The target is the Abi-like protein of Helcococcus kunzii.

Target sequence: MELKEPLNFDKQINRLKEHKLRIDDPDYAKSILKEINYYRFTGYALEFRKNKCDSNFIDNTNFNMIYDIYRFDEDLRLLLLEYLLKIEIYYRTQIS

Starting antibody Fv, numbered sequentially along each chain: VH: QVQLLQSGAELVRPGSSVKISCKASGYIFTFYEMHWVKQRPGQGLEWIGQIRLNTDYIHYNGNFRDKATLTADKSSSTAYMHLSSLTSEDSAVYFCARFDYFTDAFDYWGQGTLVTVSA VL: DIQMTQSPASLSVSVGETVTITCRASENVDDFLIWYQQKQGKSPQLLVYAANKLADGVPSRFSGSGSGTQYSLKINSLQSEDFGSYYCQHVWINPFTFGAGTKLEIK

Folding the sequences together gives this model.
Amino acid sequence: MELKEPLNFDKQINRLKEHKLRIDDPDYAKSILKEINYYRFTGYALEFRKNKCDSNFIDNTNFNMIYDIYRFDEDLRLLLLEYLLKIEIYYRTQIS
Amino acid sequence: QVQLLQSGAELVRPGSSVKISCKASGYIFTFYEMHWVKQRPGQGLEWIGQIRLNTDYIHYNGNFRDKATLTADKSSSTAYMHLSSLTSEDSAVYFCARFDYFTDAFDYWGQGTLVTVSA
Amino acid sequence: DIQMTQSPASLSVSVGETVTITCRASENVDDFLIWYQQKQGKSPQLLVYAANKLADGVPSRFSGSGSGTQYSLKINSLQSEDFGSYYCQHVWINPFTFGAGTKLEIK
């Protein structure tokens, strides 16, 4: 079994650095990008760019800040899904 | 008001270990990283490592990878550093410091814990 | 690891003088450069972050400048409370190394 993932993730890390994103631990950042899609990560990063024409991040932007926003959004979605499922089950039991 | 309160001074023998505590108050503990810094008497500052309190991430300076172990108890808002196999080279003041992502700097420091290793 | 070379190691100056402390990184740290002040027997205190931004409560006589690998801390019109040790640090990539420090003494 051959794995070709390291080259793709190294390229992703280098692209982020070229845009002035601080990455204090590139190996850890790669492990995160293996778990989540690069384009999803950069979707959360759009607010941290100086402007749409400048692909560089605003000052003091780092990988961990963007990842924390991703995690918060995921946690919120899971919480909301839990309550929506409880509401759905309740209404379905009222029909029986 | 942000406060980092460290445990008291330690006088210990070579080969033993010590566990230093750093109790945080006045902020949400898991929103920040905790870092540890060594300062030998009359000398400069040396970065030991970091622990992210909202993940499992810990990173050590290579000089301390076999010396220091960082842990935390989120329920008590307390970070810990365990130093093992102590030698005279480990005699120093050890600081905990909060890392703020907005400034990317150590904006608050503990008062320091003096560790003295003597026969 | 990125080494931080701080100079001078010490300065002996009078109240009212202007001083400049320099910090050279062995690699680009892209303005992720911090300055701390430490008074005898005390914890370090944040002065400057992001190379040139003053921390809250820091007097305007302090200023940071530089980019890339070369950074400076300037103290205009020194006050008696400014004597002590000064450290630079980068936070670009771990380990987050410090300069060796500059001791600022009264002449």
């Amino acid at each position: 079994m051959e794995l070709k993932e390291p080259l793709n993730f190294d390229k992703q890390i280098n692209r982020l650095k070229e845009h002035k994103l601080r990455i204090d631990d590139p190996d850890y950042a790669k492990s995160i990008l293996k778990e989540i899609n690069y384009y999803r990560f950069t979707g959360y990063a759009l607010e941290f760019r100086k402007n749409k024409c400048d692909s560089n991040f605003i000052d003091n932007t780092n990988f961990n800040m963007i990842y924390d926003i991703y995690r918060f959004d995921e946690d919120l979605r899971l919480l909301l899904l839990e309550y929506l499922l409880k509401i759905e089950i309740y209404y379905r039991t009222q029909i029986s | 008001q942000v406060q980092l309160l460290q445990s008291g001074a330690e006088l210990v023998r070579p080969g033993s270990s010590v566990k230093i505590s750093c109790k945080a108050s006045g902020y949400i503990f898991t929103f920040y990283e905790m870092h540890w810094v060594k300062q030998r008497p009359g000398q400069g500052l040396e970065w030991i490592g970091q622990i992210r309190l909202n993940t499992d991430y810990i990173h050590y300076n290579g000089n301390f990878r076999d010396k220091a172990t960082l842990t935390a108890d989120k329920s008590s808002s307390t970070a810990y550093m365990h130093l093992s196999s102590l030698t005279s080279e480990d005699s120093a003041v050890y600081f905990c410091a909060r890392f703020d992502y907005f400034t990317d700097a150590f904006d608050y420091w503990g008062q320091g814990t003096l560790v003295t290793v003597s026969a | 690891d990125i080494q931080m070379t701080q100079s001078p190691a010490s300065l002996s100056v009078s109240v009212g003088e202007t001083v400049t402390i320099t910090c050279r990184a062995s690699e680009n740290v892209d303005d992720f450069l911090i300055w701390y002040q430490q008074k005898q027997g005390k914890s370090p205190q944040l002065l400057v972050y992001a190379a040139n931004k003053l921390a809250d409560g820091v007097p305007s006589r302090f200023s940071g400048s530089g980019s890339g690998t070369q950074y400076s801390l300037k103290i205009n019109s020194l006050q008696s409370e400014d004597f002590g040790s000064y450290y630079c640090q980068h936070v670009w990539i771990n380990p987050f190394t410090f300069g060796a420090g500059t001791k600022l003494e009264i002449k």

All structures and binding effects here are model predictions, so experiments might show something different.

The first variant is H:Y57R, in CDR-H2. (H: and L: mark the antibody's heavy and light chains, and residues without a prefix belong to the target.) The starting design cannot be placed reliably on the target, so H:Tyr57 has no known partners. For this variant, predicted affinity falls relative to the parent, which is the best design so far. The pose stays uncertain, leaving it open whether the lost ring or the added positive charge is responsible.

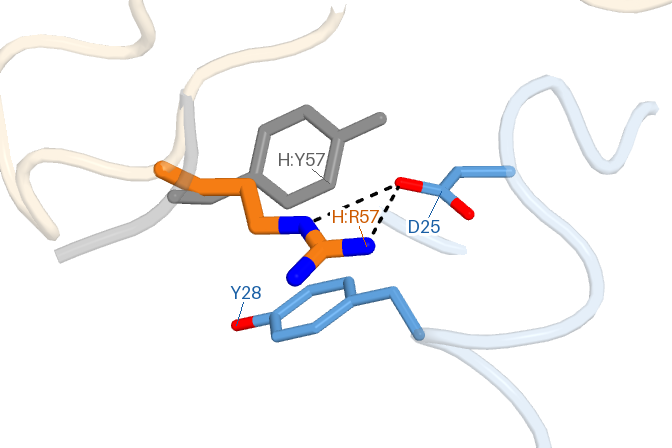
H:Y57R near the target's Asp25 and Tyr28, with the old side chain in gray, the new one in orange and target residues in blue. The close-ups each come from a single predicted structure, whose polar contacts are dashed; the text counts only contacts that most of the models share.

Next, H:Y57E is paired with H:F99D in CDR-H3, exchanging two aromatic residues of unknown contacts for acids. Applied to the parent, the pair yields a looser predicted binder. No dependable pose emerges. Carboxylates are costly to bury without a partner, which could matter at either site.

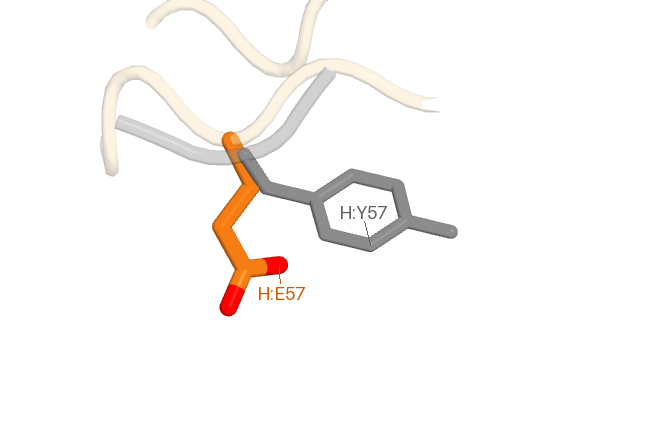
H:Y57E with the old binder laid onto the new pose, where no target residue is close enough to draw.

H:N54T replaces a CDR-H2 amide, again without assignable contacts, with a small, branched alcohol. The computed outcome is flat for binding, and the parent is kept. Both side chains are neutral and can form hydrogen bonds, which may explain the tolerance, although the placement on the target is still unresolved.

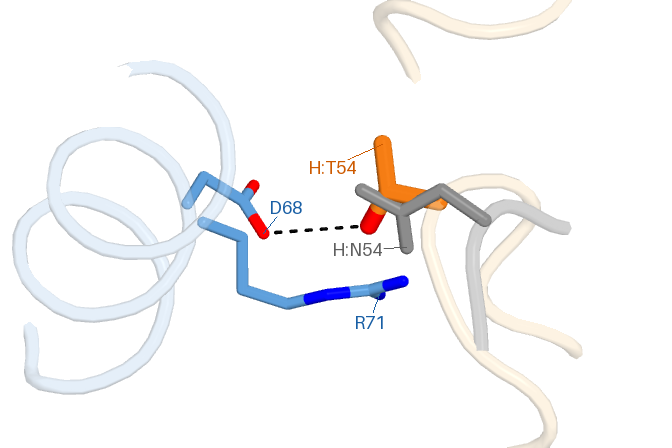
H:N54T with the target's Asp68 and Arg71.

H:R52Q removes a positive charge from CDR-H2, at an arginine whose partners are unclear. What this does to predicted binding is reduce it. Glutamine can still donate hydrogen bonds but cannot form a salt bridge, so the charge may be useful here. The model offers no trustworthy geometry to confirm that.

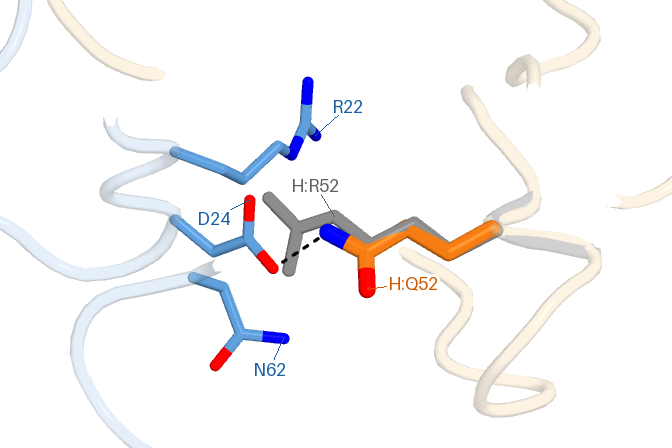
H:R52Q with the old binder laid onto the new pose, showing the target's Arg22, Asp24 and Asn62.

H:N54D turns the CDR-H2 asparagine into an acid, while L:I93L moves a side-chain branch in CDR-L3. Neither original residue has a defined contact. The resulting antibody is expected to bind more loosely than the parent. The added charge is the bigger chemical change, but with two substitutions and an unsettled pose, neither can be singled out.

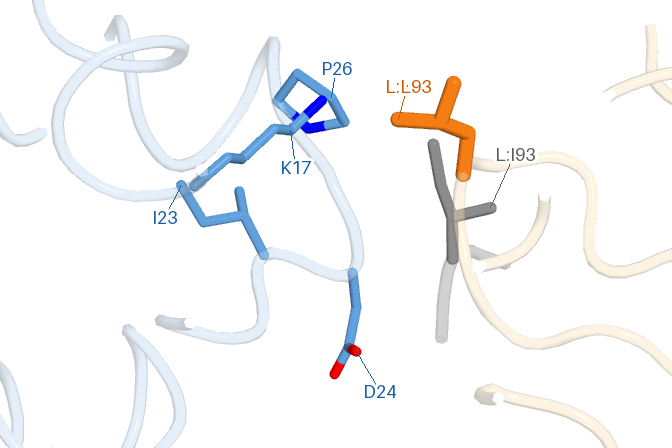
L:I93L with the target's Lys17, Ile23, Asp24 and Pro26.

H:Y57E returns alongside L:Y49R, in the light-chain framework just before CDR-L2, so two tyrosines with undetermined contacts become charged. With these substitutions, the binder likely ranks below the parent. Its pose is no clearer. Every variant so far with a charge at H:57 has lost ground, which hints that the ring is useful, though only the arginine was tried alone.

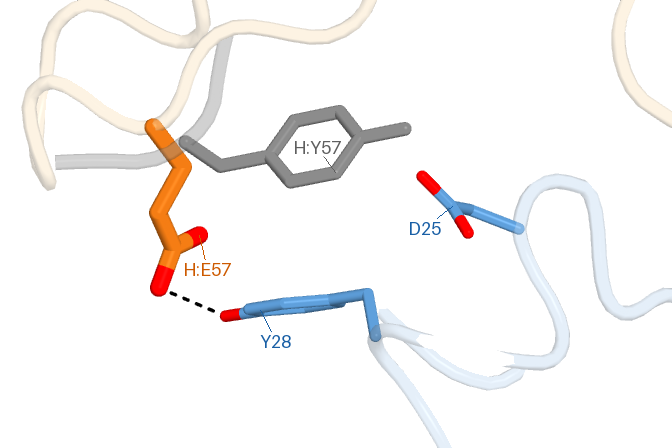
H:Y57E with the target's Asp25 and Tyr28.

H:R52A and L:Y49N shorten two large side chains, neither of which can be tied to a target residue. For this variant, modelled affinity drops relative to the parent. There are still no reliable contacts to read. The result agrees with H:R52Q in suggesting that the arginine is worth keeping, but the framework substitution could also contribute.

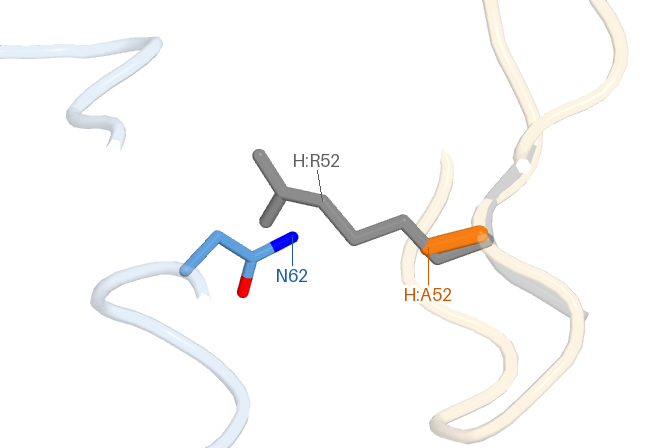
H:R52A with the old binder laid onto the new pose, showing the target's Asn62.

H:Y101L exchanges a CDR-H3 tyrosine, its partners unknown, for an aliphatic side chain. It yields a binder predicted to be about equivalent to the parent, and is not carried forward. Leucine may supply enough nonpolar bulk to stand in for the ring, though a tie between two poorly placed designs is weak evidence.

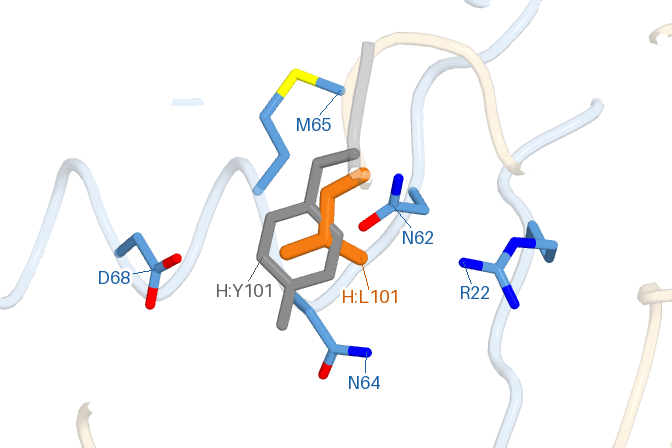
H:Y101L with the target's Arg22, Asn62, Asn64, Met65 and Asp68.

L:N94L puts a hydrophobic residue of similar size in place of a CDR-L3 asparagine with no established contacts. Against the parent, the computed outcome is negative for binding. The pose remains ambiguous. The position may prefer a polar group, or the loop may rely on backbone shapes that asparagine adopts more easily.

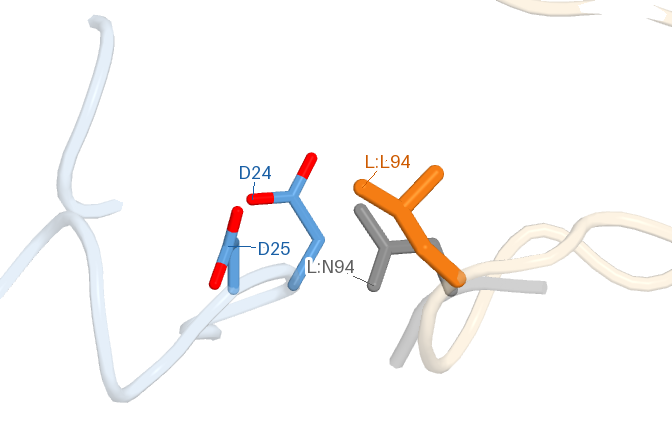
L:N94L with the target's Asp24 and Asp25.

L:N94L is then combined with L:K53E, a charge reversal in CDR-L2, where contacts are equally undefined. The predicted effect is again to reduce binding, and the complex stays unresolved. Since the leucine is unfavorable by itself, this says little about the glutamate except that it does not rescue the variant.

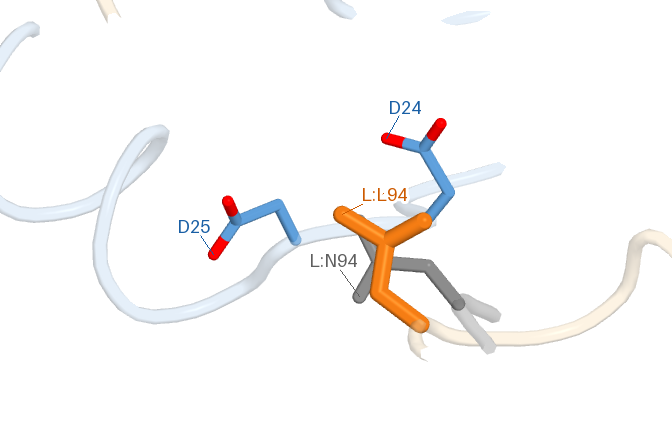
L:N94L, in the variant that also carries L:K53E, with the target's Asp24 and Asp25.

H:T55V swaps a hydroxyl for a methyl in CDR-H2, keeping the shape of a threonine whose contacts are unknown. The result is a tighter predicted binder, and it becomes the new parent. The antibody now has an interpretable pose, with H:Val55 resting against Tyr67 and Arg71 on a target helix. A tyrosine ring and the hydrocarbon stem of an arginine both offer nonpolar surface, so valine probably fits there without the cost of stripping water from a hydroxyl.

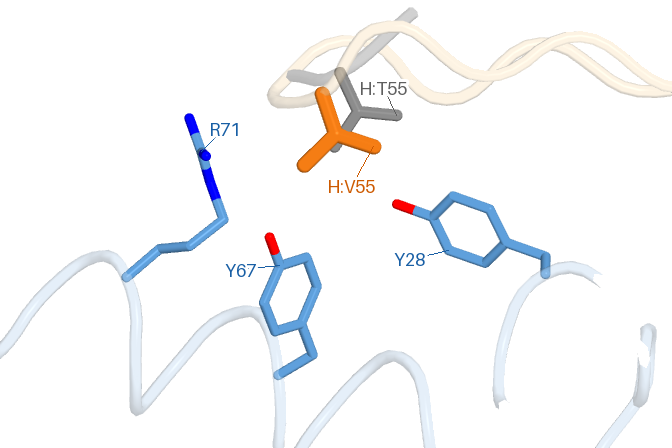
H:T55V with the target's Tyr28, Tyr67 and Arg71.

H:D104N in CDR-H3 comes together with L:A50Y in CDR-L2. In the parent, H:Asp104 lies against Arg22 and Asn60, forms a salt bridge with Arg22 and hydrogen-bonds to Asn62, while L:Ala50 only grazes Asn60. With both substitutions, the binder is predicted to rank far above the parent, and both are carried forward.

H:Asn104 gives up the salt bridge, keeps the bond to Asn62 and now hydrogen-bonds to Asn60, including its backbone. L:Tyr50 covers Asp59 and Asn60. Nearby, the backbone of H:Thr103 gains a bond to Asn60 and L:Phe32 closes against it, while H:His59 loses its bond to Asp25. The likely benefit is a snugger hold on the Asn60 loop: an amide can donate hydrogen bonds where a carboxylate only accepts, and tyrosine reaches surface that alanine cannot. How the gain divides between the two is unknown.

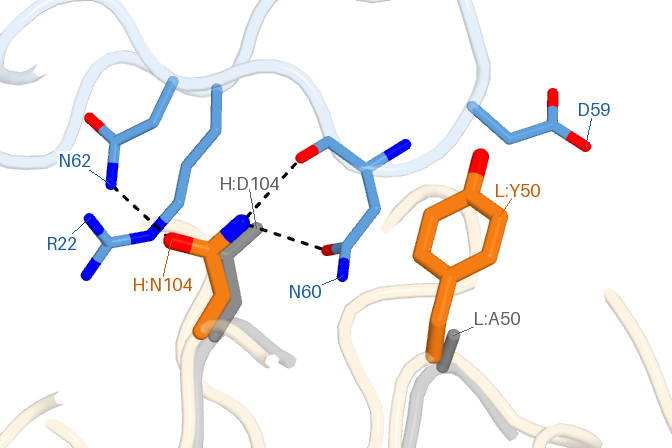
H:D104N and L:A50Y with the target's Arg22, Asp59, Asn60 and Asn62.

H:F99V and H:N104T place smaller, branched residues in CDR-H3. H:Phe99 lies against Arg22 in the parent, and H:Asn104 bonds to Asn60 and Asn62. For this variant, predicted affinity falls sharply. The valine makes no consistent target contact, and the threonine touches Arg22 without any of the asparagine's hydrogen bonds. The bonds from H:Glu33 to Asn64 and from the H:Thr103 backbone to Asn60 also vanish. New bonds from H:His59 to Asp25 and from H:Tyr101 to Asp68 evidently do not compensate. Both side chains are probably too short for their old roles, though their effects cannot be separated.

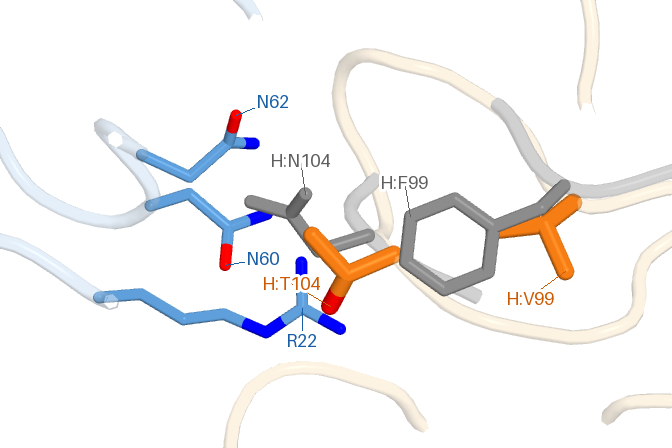
H:N104T and H:F99V with the target's Arg22, Asn60 and Asn62.

H:Y57W enlarges the CDR-H2 tyrosine, which in the current parent hydrogen-bonds to Asp25 and sits against Asp25 and Tyr28. The substitution yields a looser binder in the model. Tryptophan keeps those same interactions, so its own contacts do not explain the decline. Elsewhere, H:Val55 reaches Tyr28, and H:His59 and L:Asn94 bond to Asp25, but the bonds from H:Glu33 to Asn64 and from the H:Asn54 backbone to Arg71 disappear. The bigger ring may tilt the antibody away from the helix that carries Asn64 and Arg71.

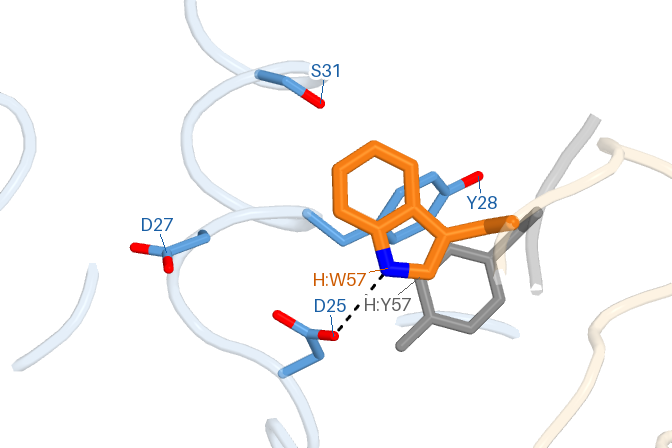
H:Y57W with the target's Asp25, Asp27, Tyr28 and Ser31.

H:Y57F removes the hydroxyl from that same tyrosine, the partner of Asp25 and Tyr28, and L:Y50W enlarges the ring covering Asp59 and Asn60. The computed outcome is unfavorable for binding. Both new rings retain their neighbors, but phenylalanine cannot hydrogen-bond to Asp25, which picks up H:His59 and L:Asn94 instead. The lost bond is a plausible cost, although the tryptophan may share the blame. Taken with H:Y57W, this suggests that H:57 benefits from both tyrosine's size and its hydroxyl.

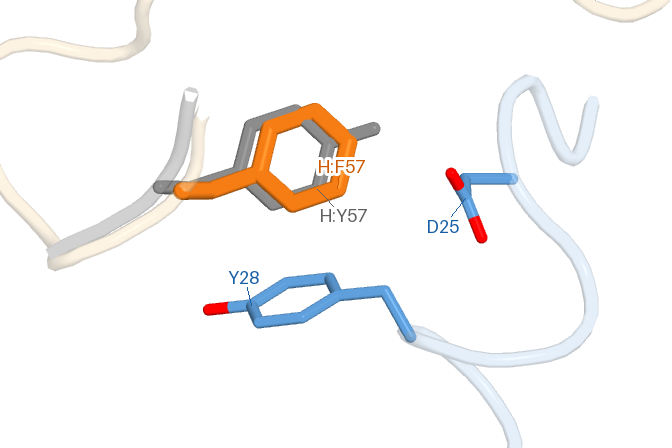
H:Y57F with the target's Asp25 and Tyr28.

H:F102D replaces a CDR-H3 phenylalanine that engages the target only through a backbone hydrogen bond to Asn60. This does essentially nothing to predicted binding, and the parent stays. Aspartate makes the same backbone bond. The side chain probably points away from the target, which would explain why such a drastic chemical change goes unnoticed.

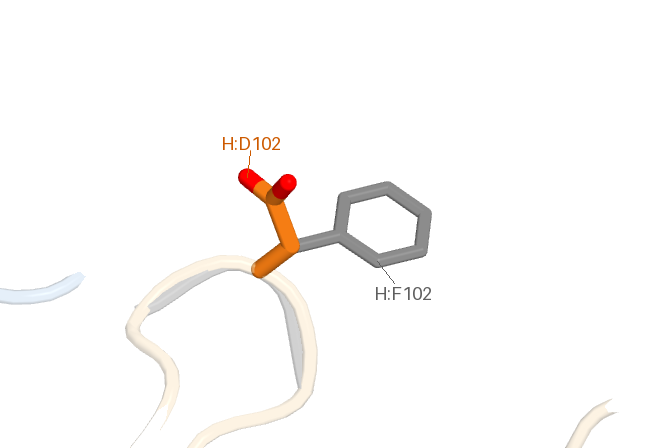
H:F102D, with no target residue close enough to draw.

H:V55T restores the original threonine where valine now leans on Arg71, and H:N104F puts a ring in place of the amide bonded to Asn60 and Asn62. The resulting antibody is predicted to bind far more loosely than the parent, and it no longer has a reliable pose. Phenylalanine cannot make the amide's hydrogen bonds and may crowd the loop, while the threonine reverses an earlier gain. Either or both could account for the drop.

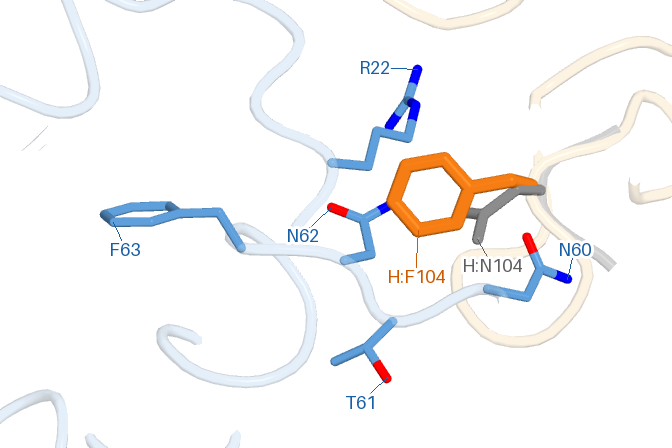
H:N104F with the variant laid onto the earlier design's pose, showing the target's Arg22, Asn60, Thr61, Asn62 and Phe63.

L:F96L shrinks a CDR-L3 residue that presses against Asp24. With this substitution, the binder likely ranks above the parent, and the leucine is kept. It only brushes Arg22, so the benefit seems indirect. L:Trp92 gains contact with Lys20, L:Asn94 settles against Asp24, and H:His59 bonds to Asp25. Meanwhile, L:Asp30 loses a salt bridge with Lys20, and L:Asn94 loses a hydrogen bond to the Asp24 backbone, although a backbone-to-backbone bond joins these two residues in the resulting complex. The smaller side chain may let CDR-L3 sit more comfortably along this target loop.

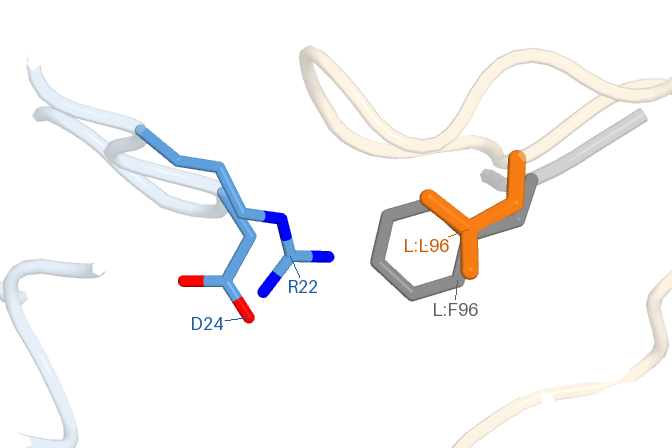
L:F96L with the target's Arg22 and Asp24.

That variant is the best design overall. It carries H:T55V, H:D104N, L:A50Y and L:F96L, has a confidently modelled interface, and is predicted to bind far better than the starting antibody.

Final sequence: VH: QVQLLQSGAELVRPGSSVKISCKASGYIFTFYEMHWVKQRPGQGLEWIGQIRLNVDYIHYNGNFRDKATLTADKSSSTAYMHLSSLTSEDSAVYFCARFDYFTNAFDYWGQGTLVTVSA VL: DIQMTQSPASLSVSVGETVTITCRASENVDDFLIWYQQKQGKSPQLLVYYANKLADGVPSRFSGSGSGTQYSLKINSLQSEDFGSYYCQHVWINPLTFGAGTKLEIK

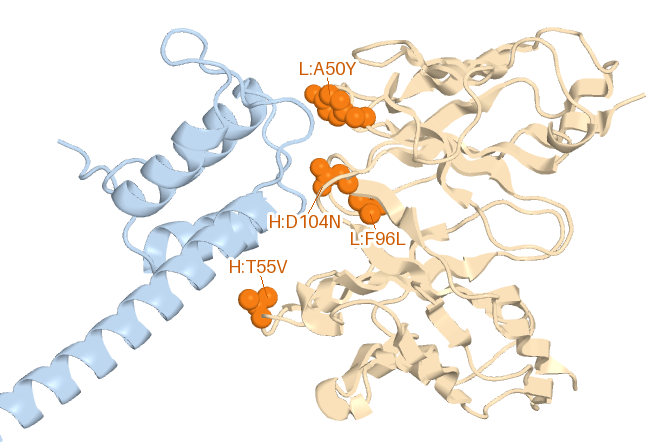
The whole final complex, with the target in pale blue, the binder in pale orange and side chains that differ from the start as orange spheres.

The predictions favor a binder that holds two target loops and the helical surface beside them. At the loop from Asp59 to Asn62, they favor a neutral amide at H:104 to bond with Asn60 and Asn62, together with tyrosine at L:50 as cover. The backbones of H:102 and H:103 also grip Asn60, and the H:102 side chain appears to matter little.

The loop from Lys20 to Asp25 is met by aromatic residues, with H:Phe99, L:Phe32 and L:Trp92 gathered around Arg22. Its acids take neutral hydrogen-bonding partners: H:Gln50 and the L:Asn94 backbone for Asp24, and H:Tyr57 and H:His59 for Asp25. Leucine is favored over phenylalanine at L:96.

On the helix, the predictions favor a small nonpolar residue at H:55 against Arg71, and arginine at H:52, whose salt bridge with Asp68 may explain why its replacements fared poorly. H:Asn54 bonds to Asp68 as well, and H:Tyr101 lies across Asn62, Asn64 and Met65, though threonine and leucine, respectively, were tolerated at these positions in the starting design.

The modelled results argue against replacing H:Tyr57 with a charged residue or a larger ring, and against leucine at L:94. From paired substitutions, they also caution against shrinking H:Phe99 or giving up the amide at H:104. A salt bridge is not automatically worth keeping on this target, since two of the predicted improvements came with the loss of one.